Q: The target is a bacterial DUF5615 domain-containing protein: MRILLDECIDRRFAKDIEGHEVLTVPQAGWAGIKNGELLSRAQLQFDTFVTMDRNLAFQQNIRQFTIAVIVLHAATNRLKDLRPLLPKLQLLLSTAPKGQVSSVGLD

The starting antibody Fv, numbered sequentially along each chain, is: VH: QVQLQESGPGLVKPSQTLSLTCSFSGFSLSTPLGGVGWIRQPSGKGLEWLAHISSNDFKSYNPSLKSRLTISKDTSKNQVSLKITSVTAADTAVYFCAHIGPPARTYAYWGQGTLVTVSS VL: DIQMTQSTSSLSASVGDRVTITCRASQSVYKRLNWYQQKPGKAVKLLIYYTSYLQSGVPSRFSGSGSGTDYTLTISSLQQEDFATYFCQQDYSSPVTFGQGTKLEIK

Structure prediction before any mutation:
């Protein structure tokens, strides 16, 4: 799958995601583009958008987009706090439905 | 202008390896979201996707053919190569390369195709 | 693998006719559906991407619609140069797959 990581996520985390084509928002050339406009562009090129923005589902009608959204619940956006989520994220990437928000956390 | 041109051997004997080269201009595989794919068409039949290589060197293959396929790129020469091992008559087809790039995941620009015949 | 079915293999029509070509996917492709035109001795030409977006340089008489599993290509007023074979293609999941084609013959 082709995975887009939100701008706030450490780009080194992209390298930890195996078996997928992974880019960050800046690597896609979309640095600074936010929320609805970002999803409108991303749905044409990507299968899944991975973010830490817990408010995205409340701010946007995700059902209108043909991209899956995964929200990471970690203490910080630092790599040490993101890496423990990797096993659950890897499993979810294969099943996350388009036009829906799924969550990944340590609980 | 985006242009792609396939080159290949024309005739290949069964059990040999088929080697194809796609030479292109008007785009680069050093830019994000780009890529080149290979598609083939047996005479009078439909299109079969074979493989794709992206600008970041991510490779994907048709699972039914994966064990026989190898795709690679030379970004400095604007070339993409495909190898198909252990060919049979079923591999006789016109072979196309095509560019995938913005705005969507589509093969927007295609080469003219090159015929490859597998025959004794 | 997602199978793409074009139920009509050959179609005859006159210049000026409205022509509709259909395509059905074996499962939902979430509007990730493209249309191509193939003429003998010519490079394959992208017409429509993401269900309904016209590729640059394609005449406005071409349009696309659909959702879920059912998609259509429409030519509103057939021209002599539209004699060709038309393929649908999904890019929702790997492997990318094509319909078997619909040959449009002009009388």
């Amino acid at each position: 799958m082709r995975i887009l990581l939100d701008e706030c996520i450490d780009r080194r985390f992209a390298k930890d995601i195996e078996g997928h084509e992974v880019l960050t928002v800046p690597q896609a050339g979309w640095a600074g583009i936010k929320n609805g406009e970002l999803l409108s562009r991303a749905q044409l090129q990507f299968d899944t958008f991975v973010t830490m923005d817990r408010n995205l589902a409340f701010q946007q009608n995700i059902r209108q987009f043909t991209i899956a959204v995964i929200v990471l619940h970690a203490a910080t956006n630092r790599l040490k706090d993101l890496r423990p989520l990797l096993p659950k994220l890897q499993l979810l990437l294969s099943t996350a439905p388009k036009g829906q928000v799924s969550s990944v956390g340590l609980d | 202008q985006v242009q792609l041109q396939e080159s290949g051997p024309g005739l290949v004997k069964p059990s040999q390896t088929l080697s194809l080269t796609c030479s292109f201009s008007g785009f680069s595989l050093s830019t994000p979201l780009g890529g080149v794919g290979w598609i083939r068409q047996p005479s009078g039949k439909g299109l079969e996707w074979l493989a794709h290589i992206s600008s970041n060197d991510f490779k994907s293959y048709n699972p039914s053919l994966k064990s026989r396929l190898t795709i690679s790129k030379d970004t400095s020469k604007n070339q993409v190569s495909l190898k198909i091992t252990s060919v049979t008559a079923a591999d006789t087809a016109v072979y196309f390369c095509a560019h995938i790039g913005p705005p969507a995941r589509t093969y927007a620009y295609w080469g003219q195709g090159t015929l490859v015949t597998v025959s004794s | 693998d997602i199978q793409m079915t074009q139920s009509t293999s050959s179609l005859s029509a006159s210049v000026g006719d409205r022509v509709t070509i259909t395509c059905r996917a074996s499962q939902s492709v979430y509007k990730r559906l493209n249309w191509y035109q193939q003429k003998p001795g010519k490079a394959v030409k992208l017409l429509i991407y993401y269900t309904s977006y016209l590729q640059s340089g394609v005449p406005s008489r071409f349009s696309g619609s659909g959702s879920g599993t059912d998609y259509t290509l429409t030519i509103s007023s057939l021209q002599q140069e539209d004699f060709a074979t038309y393929f649908c293609q999904q890019d929702y999941s790997s492997p990318v797959t094509f319909g078997q084609g619909t040959k449009l013959e002009i009388k």

A: Every structure and outcome here is a computed prediction rather than a measurement.

Q: Would you expect the first trial, light R32→L, to destabilise the complex?

A: Yes, it is likely to be greatly destabilised. Light R32 hydrogen-bonds to the backbone of target Q43 and F46. Leucine's side chain cannot do that, which may explain why no reliable binding pose emerges. The starting design remains the parent.

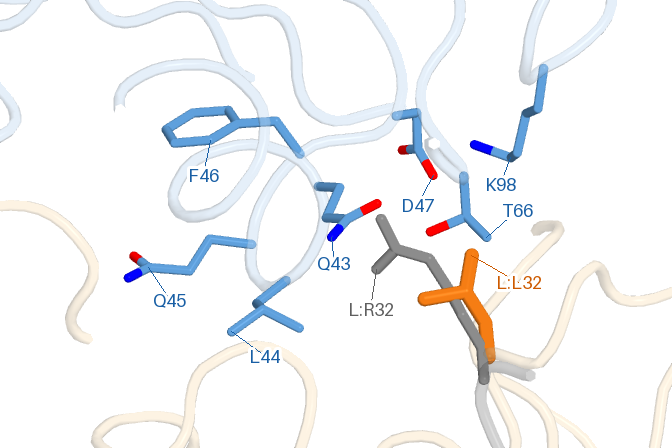
Light R32→L, old side chain in gray and new in orange, with target residues including Q43, F46 and D47 in blue. Here and below, any dashes link polar atoms that lie close in one sampled model; the discussion ignores those that don't recur across predictions.

Q: Is binding lower or higher after heavy L33→G, P103→A and A104→S with light Y30→H?

A: Predicted binding is lower, so the parent stays. Heavy L33 rests against target F46 and light Y30 against target K98, whereas their replacements only graze the target. Heavy A103 keeps the backbone bond to target Q45 and meets W30, while heavy S104 adds backbone bonds to target R2 and Q45. Lost packing and hydrogen bonds elsewhere may outweigh these gains, but no single swap can be blamed.

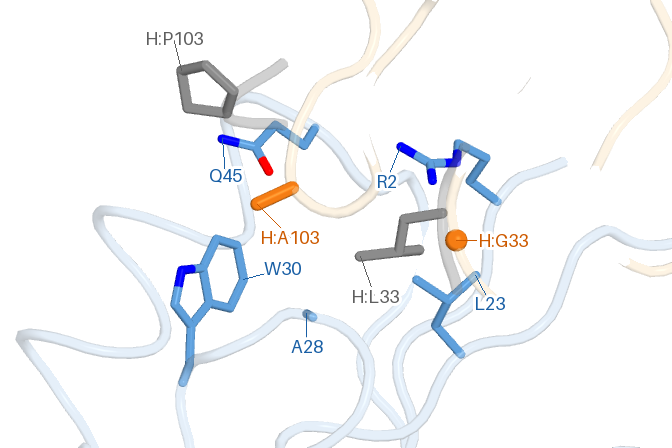
Heavy L33→G and P103→A near target L23, W30 and Q45, with the old binder laid onto the new pose.

Q: Is heavy A104→G affinity-enhancing, affinity-reducing or neutral?

A: Neutral in the prediction, and not kept. Alanine only brushes target L44 and Q45, and glycine still brushes Q45, so the methyl group seems to contribute little.

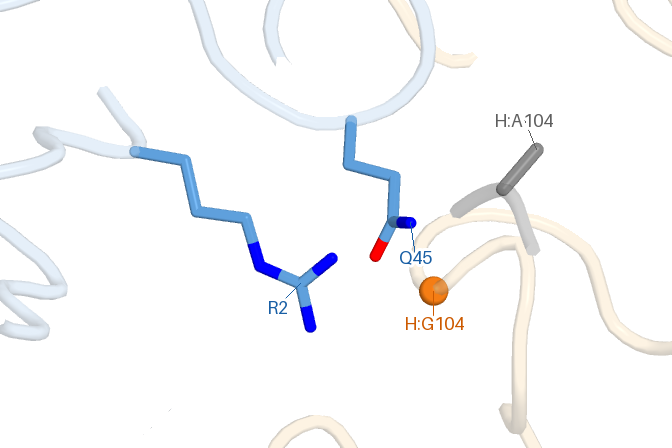
Heavy A104→G near target R2 and Q45, with the old binder laid onto the new pose.

Q: What does heavy L33→Y do to the strength of the complex?

A: It is predicted to weaken it severely and is dropped. Leucine packs against target F46, while the tyrosine variant has no dependable pose. The larger, hydroxyl-bearing ring may not fit there.

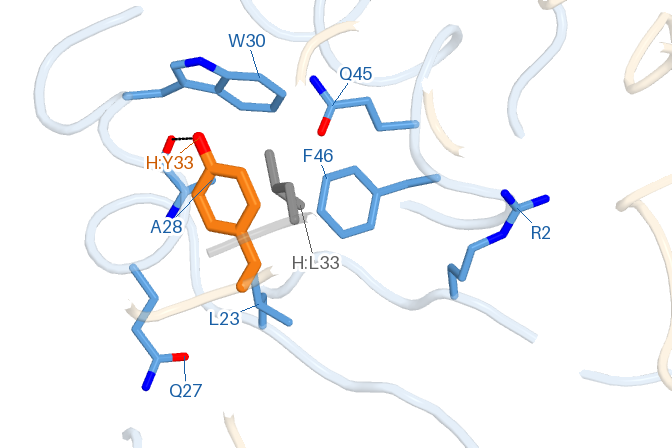
Heavy L33→Y near target L23, A28 and F46.

Q: Would you expect heavy P102→R to destabilise the complex?

A: No, it is likely stabilised, and this becomes the parent. Proline hardly reaches target Q45, but arginine extends from CDR-H3 to hydrogen-bond with the backbone of target A28. Light R32 also gains a salt bridge to target D47, and heavy R105 a bond to the target Q45 backbone. These plausibly outweigh light Y50's lost packing against target T66.

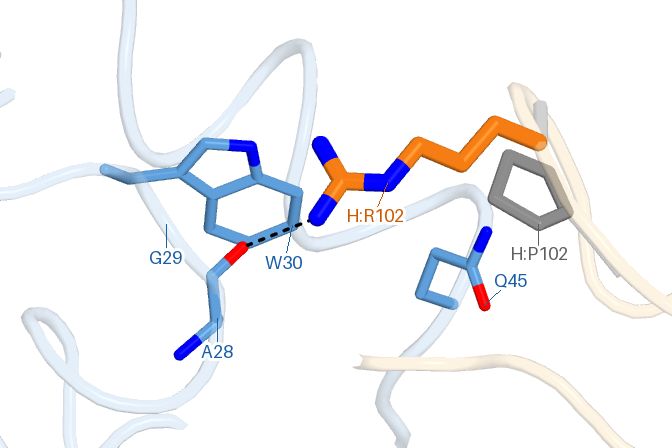
Heavy P102→R near target A28, W30 and Q45.

Q: Is binding lower or higher after heavy G101→T?

A: Neither; predicted binding is essentially the same, and the parent stays. Glycine skims target Q45, and threonine makes no lasting contact. Contacts gained by heavy R102 and P103 may offset those lost by heavy P32 and L33.

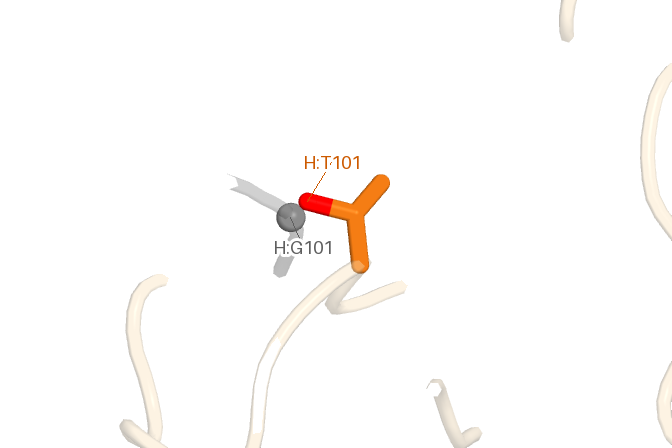
Heavy G101→T, with no target residue close enough to draw.

Q: How would you classify heavy R105→F?

A: As strongly affinity-reducing in the prediction, so it is dropped. Phenylalanine keeps the backbone bond to target L44 and leans on target R2. However, it gives up arginine's salt bridge to target D47 and its hydrogen bond and packing with Q45. A nonpolar ring apparently cannot replace those polar links.

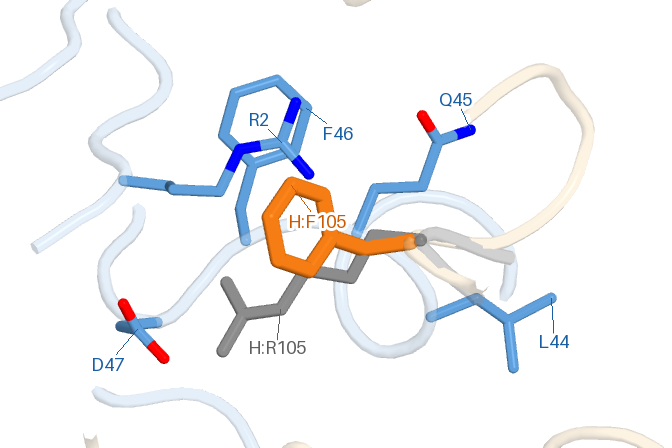
Heavy R105→F near target R2, L44, Q45 and D47.

Q: What do heavy P103→A and T106→Y with light S93→K and S94→G do to the complex?

A: They are predicted to strengthen it, and all four enter the parent. Heavy A103 retains proline's backbone bond to target Q45 and adds packing against F46. Heavy Y106 just reaches target L44, where threonine had no steady contact. Neither light position engages the target before or after. Elsewhere, heavy R105 gains a salt bridge to target E21. The credit belongs to the set, since no swap is isolated.

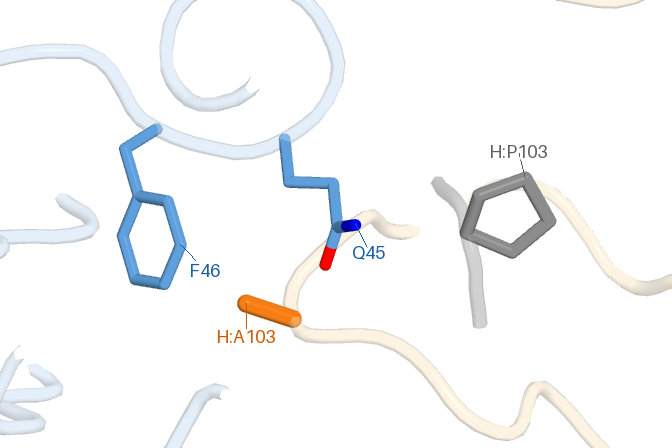
Heavy P103→A near target Q45 and F46, with the old binder laid onto the new pose.

Q: Would you expect light Y92→D to destabilise the complex?

A: No, it is likely stabilised, giving a new parent. Tyrosine in this CDR-L3 position lies against target K98, and aspartate turns that contact into a salt bridge. It also sits near the negative target D47, but the attraction appears to outweigh the repulsion.

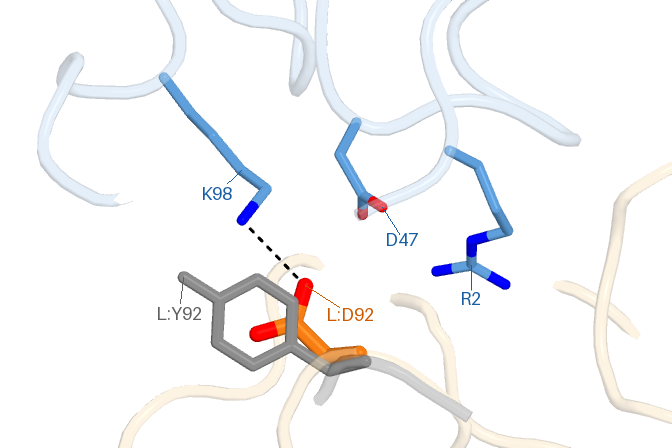
Light Y92→D near target R2, D47 and K98.

Q: Is binding lower or higher after heavy L33→G alone?

A: Much lower, as modelled, so leucine stays. In this parent it packs against target L23 and A28, while glycine scarcely meets L23. Hydrogen bonds from heavy S54 to target E21 and heavy A103 to target Q45 also vanish, suggesting that leucine helps seat the neighbouring loops.

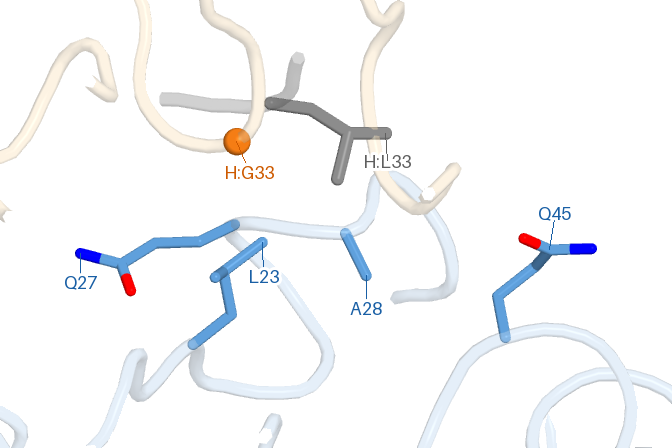
Heavy L33→G near target L23, Q27 and A28.

Q: How would you classify heavy L33→G and R105→Y with light Y53→R and D92→E?

A: As strongly reducing predicted affinity; none is kept. In the parent, heavy L33 packs against target L23 and A28, and light Y53 against target L44. Heavy R105 and light D92 pair with target E21 and K98 respectively. The variant has no trustworthy pose. Heavy L33→G is damaging alone, so this says little about the other swaps.

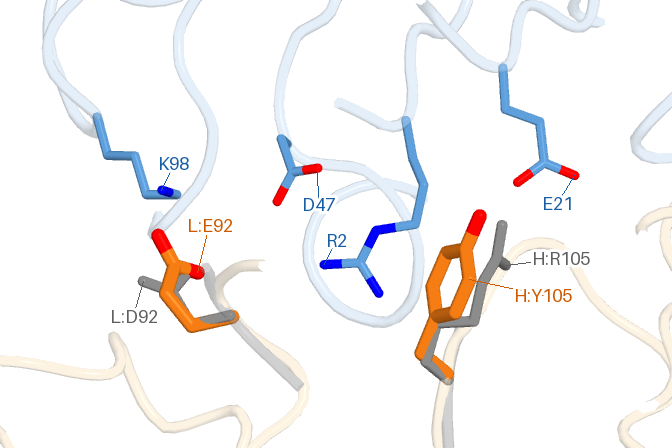
Light D92→E and heavy R105→Y near target R2, E21, D47 and K98, with the variant laid onto the parent's pose.

Q: What does light D91→G do to the strength of the complex?

A: It is expected to weaken it greatly and is dropped. Glycine preserves the backbone bond to target R2 but loses aspartate's salt bridge to it. Heavy R105 also ends up close to target R2, so the acid may serve both to grip that arginine and to balance nearby positive charge.

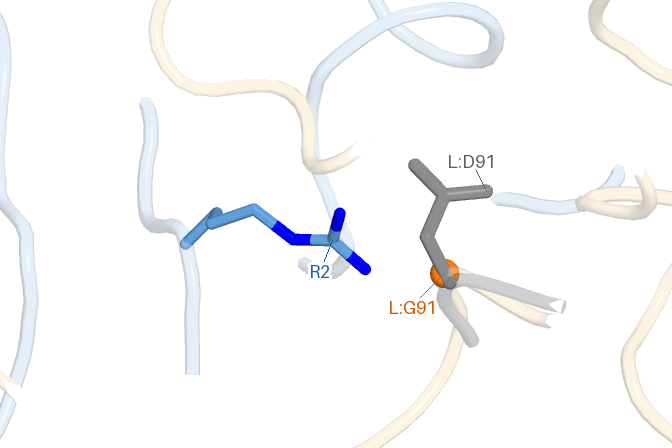
Light D91→G beside target R2.

Q: Would you expect heavy A104→S alone to destabilise the complex?

A: No, stability likely stays the same, and alanine remains. Serine replaces faint contacts with a hydrogen bond to the target L44 backbone. That bond may merely repay the cost of taking a hydroxyl out of water.

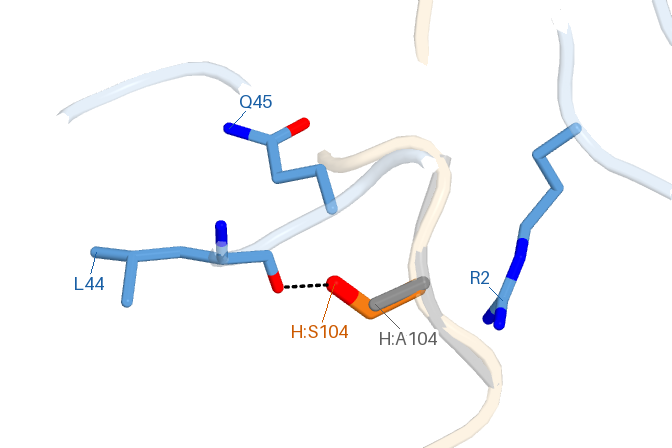
Heavy A104→S near target R2, L44 and Q45.

Q: Is binding lower or higher after light D92→R?

A: Lower in the prediction, so aspartate stays. The salt bridge to target K98 gives way to two neighbouring positive charges. With aspartate also outperforming tyrosine, charge complementarity probably matters here.

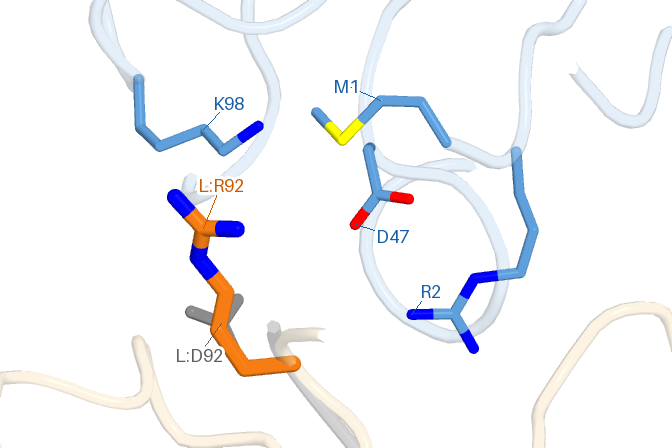
Light D92→R near target R2, D47 and K98.

Q: How would you classify heavy S54→Y and A104→S with light Y30→N and R32→Y?

A: As sharply reducing predicted affinity, leaving the parent unchanged. No convincing pose emerges. In the parent, heavy S54 bonds to target E21, and light Y30 lies against target T66 and K98. Light R32 pairs with target D47 and bonds to the backbone of Q43, F46 and T66. Heavy A104→S is neutral alone, so suspicion falls on the other three without separating them.

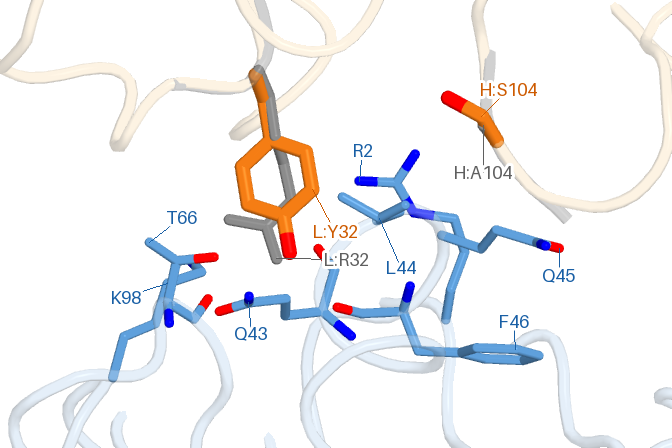
Light R32→Y and heavy A104→S near target Q43, L44, F46 and T66, with the variant laid onto the parent's pose.

Q: What does heavy S54→K do to the strength of the complex?

A: It is predicted to weaken it greatly and is dropped. Lysine replaces serine's hydrogen bond to target E21 with packing and a salt bridge, so the local contacts do not explain the loss. Heavy P32 leaves target Q27 and heavy R105 approaches the like-charged target R2, hinting that the longer side chain disturbs the wider fit.

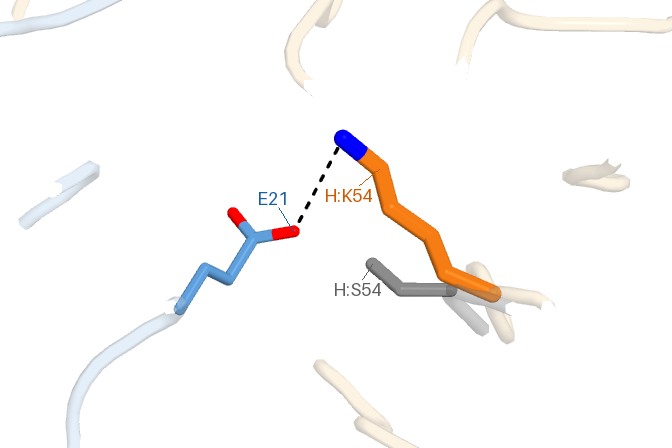
Heavy S54→K beside target E21.

Q: Which design comes out best overall?

A: The one carrying heavy P102→R, P103→A and T106→Y with light Y92→D, S93→K and S94→G. It is predicted to bind far better than the start, with a confidently modelled interface: VH: QVQLQESGPGLVKPSQTLSLTCSFSGFSLSTPLGGVGWIRQPSGKGLEWLAHISSNDFKSYNPSLKSRLTISKDTSKNQVSLKITSVTAADTAVYFCAHIGRAARYYAYWGQGTLVTVSS VL: DIQMTQSTSSLSASVGDRVTITCRASQSVYKRLNWYQQKPGKAVKLLIYYTSYLQSGVPSRFSGSGSGTDYTLTISSLQQEDFATYFCQQDDKGPVTFGQGTKLEIK

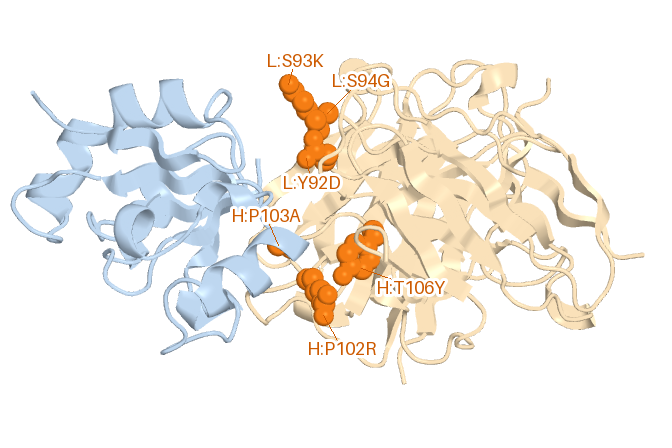
The whole final complex, target in pale blue and binder in pale orange, with side chains that differ from the start as orange spheres.

Q: What does this target want from a binder?

A: The predictions favor matched charges: aspartates at light 91 and 92 for target R2 and K98, and arginines at light 32 and heavy 105 for target D47 and E21. Light R32 also bonds to the target backbone. Arginine is preferred over proline at heavy 102, where it ends up against target Q45.

For packing, they favor leucine at heavy 33 against target L23 and A28. The best design also has heavy A103 against target Q45 and F46, heavy F58 along target G19 to E21, and light Y30, Y50 and Y53 around target K98, T66 and L44, though none of these is tested alone. Small, polar serine suits heavy 54, while the small swaps at heavy 101 and 104 change little.

They disfavor glycine or tyrosine at heavy 33, hydrophobic replacements for light R32 or heavy R105, losing the acid at light 91, and positive charge at light 92. Lysine at heavy 54 is also one to avoid, even though it forms a salt bridge.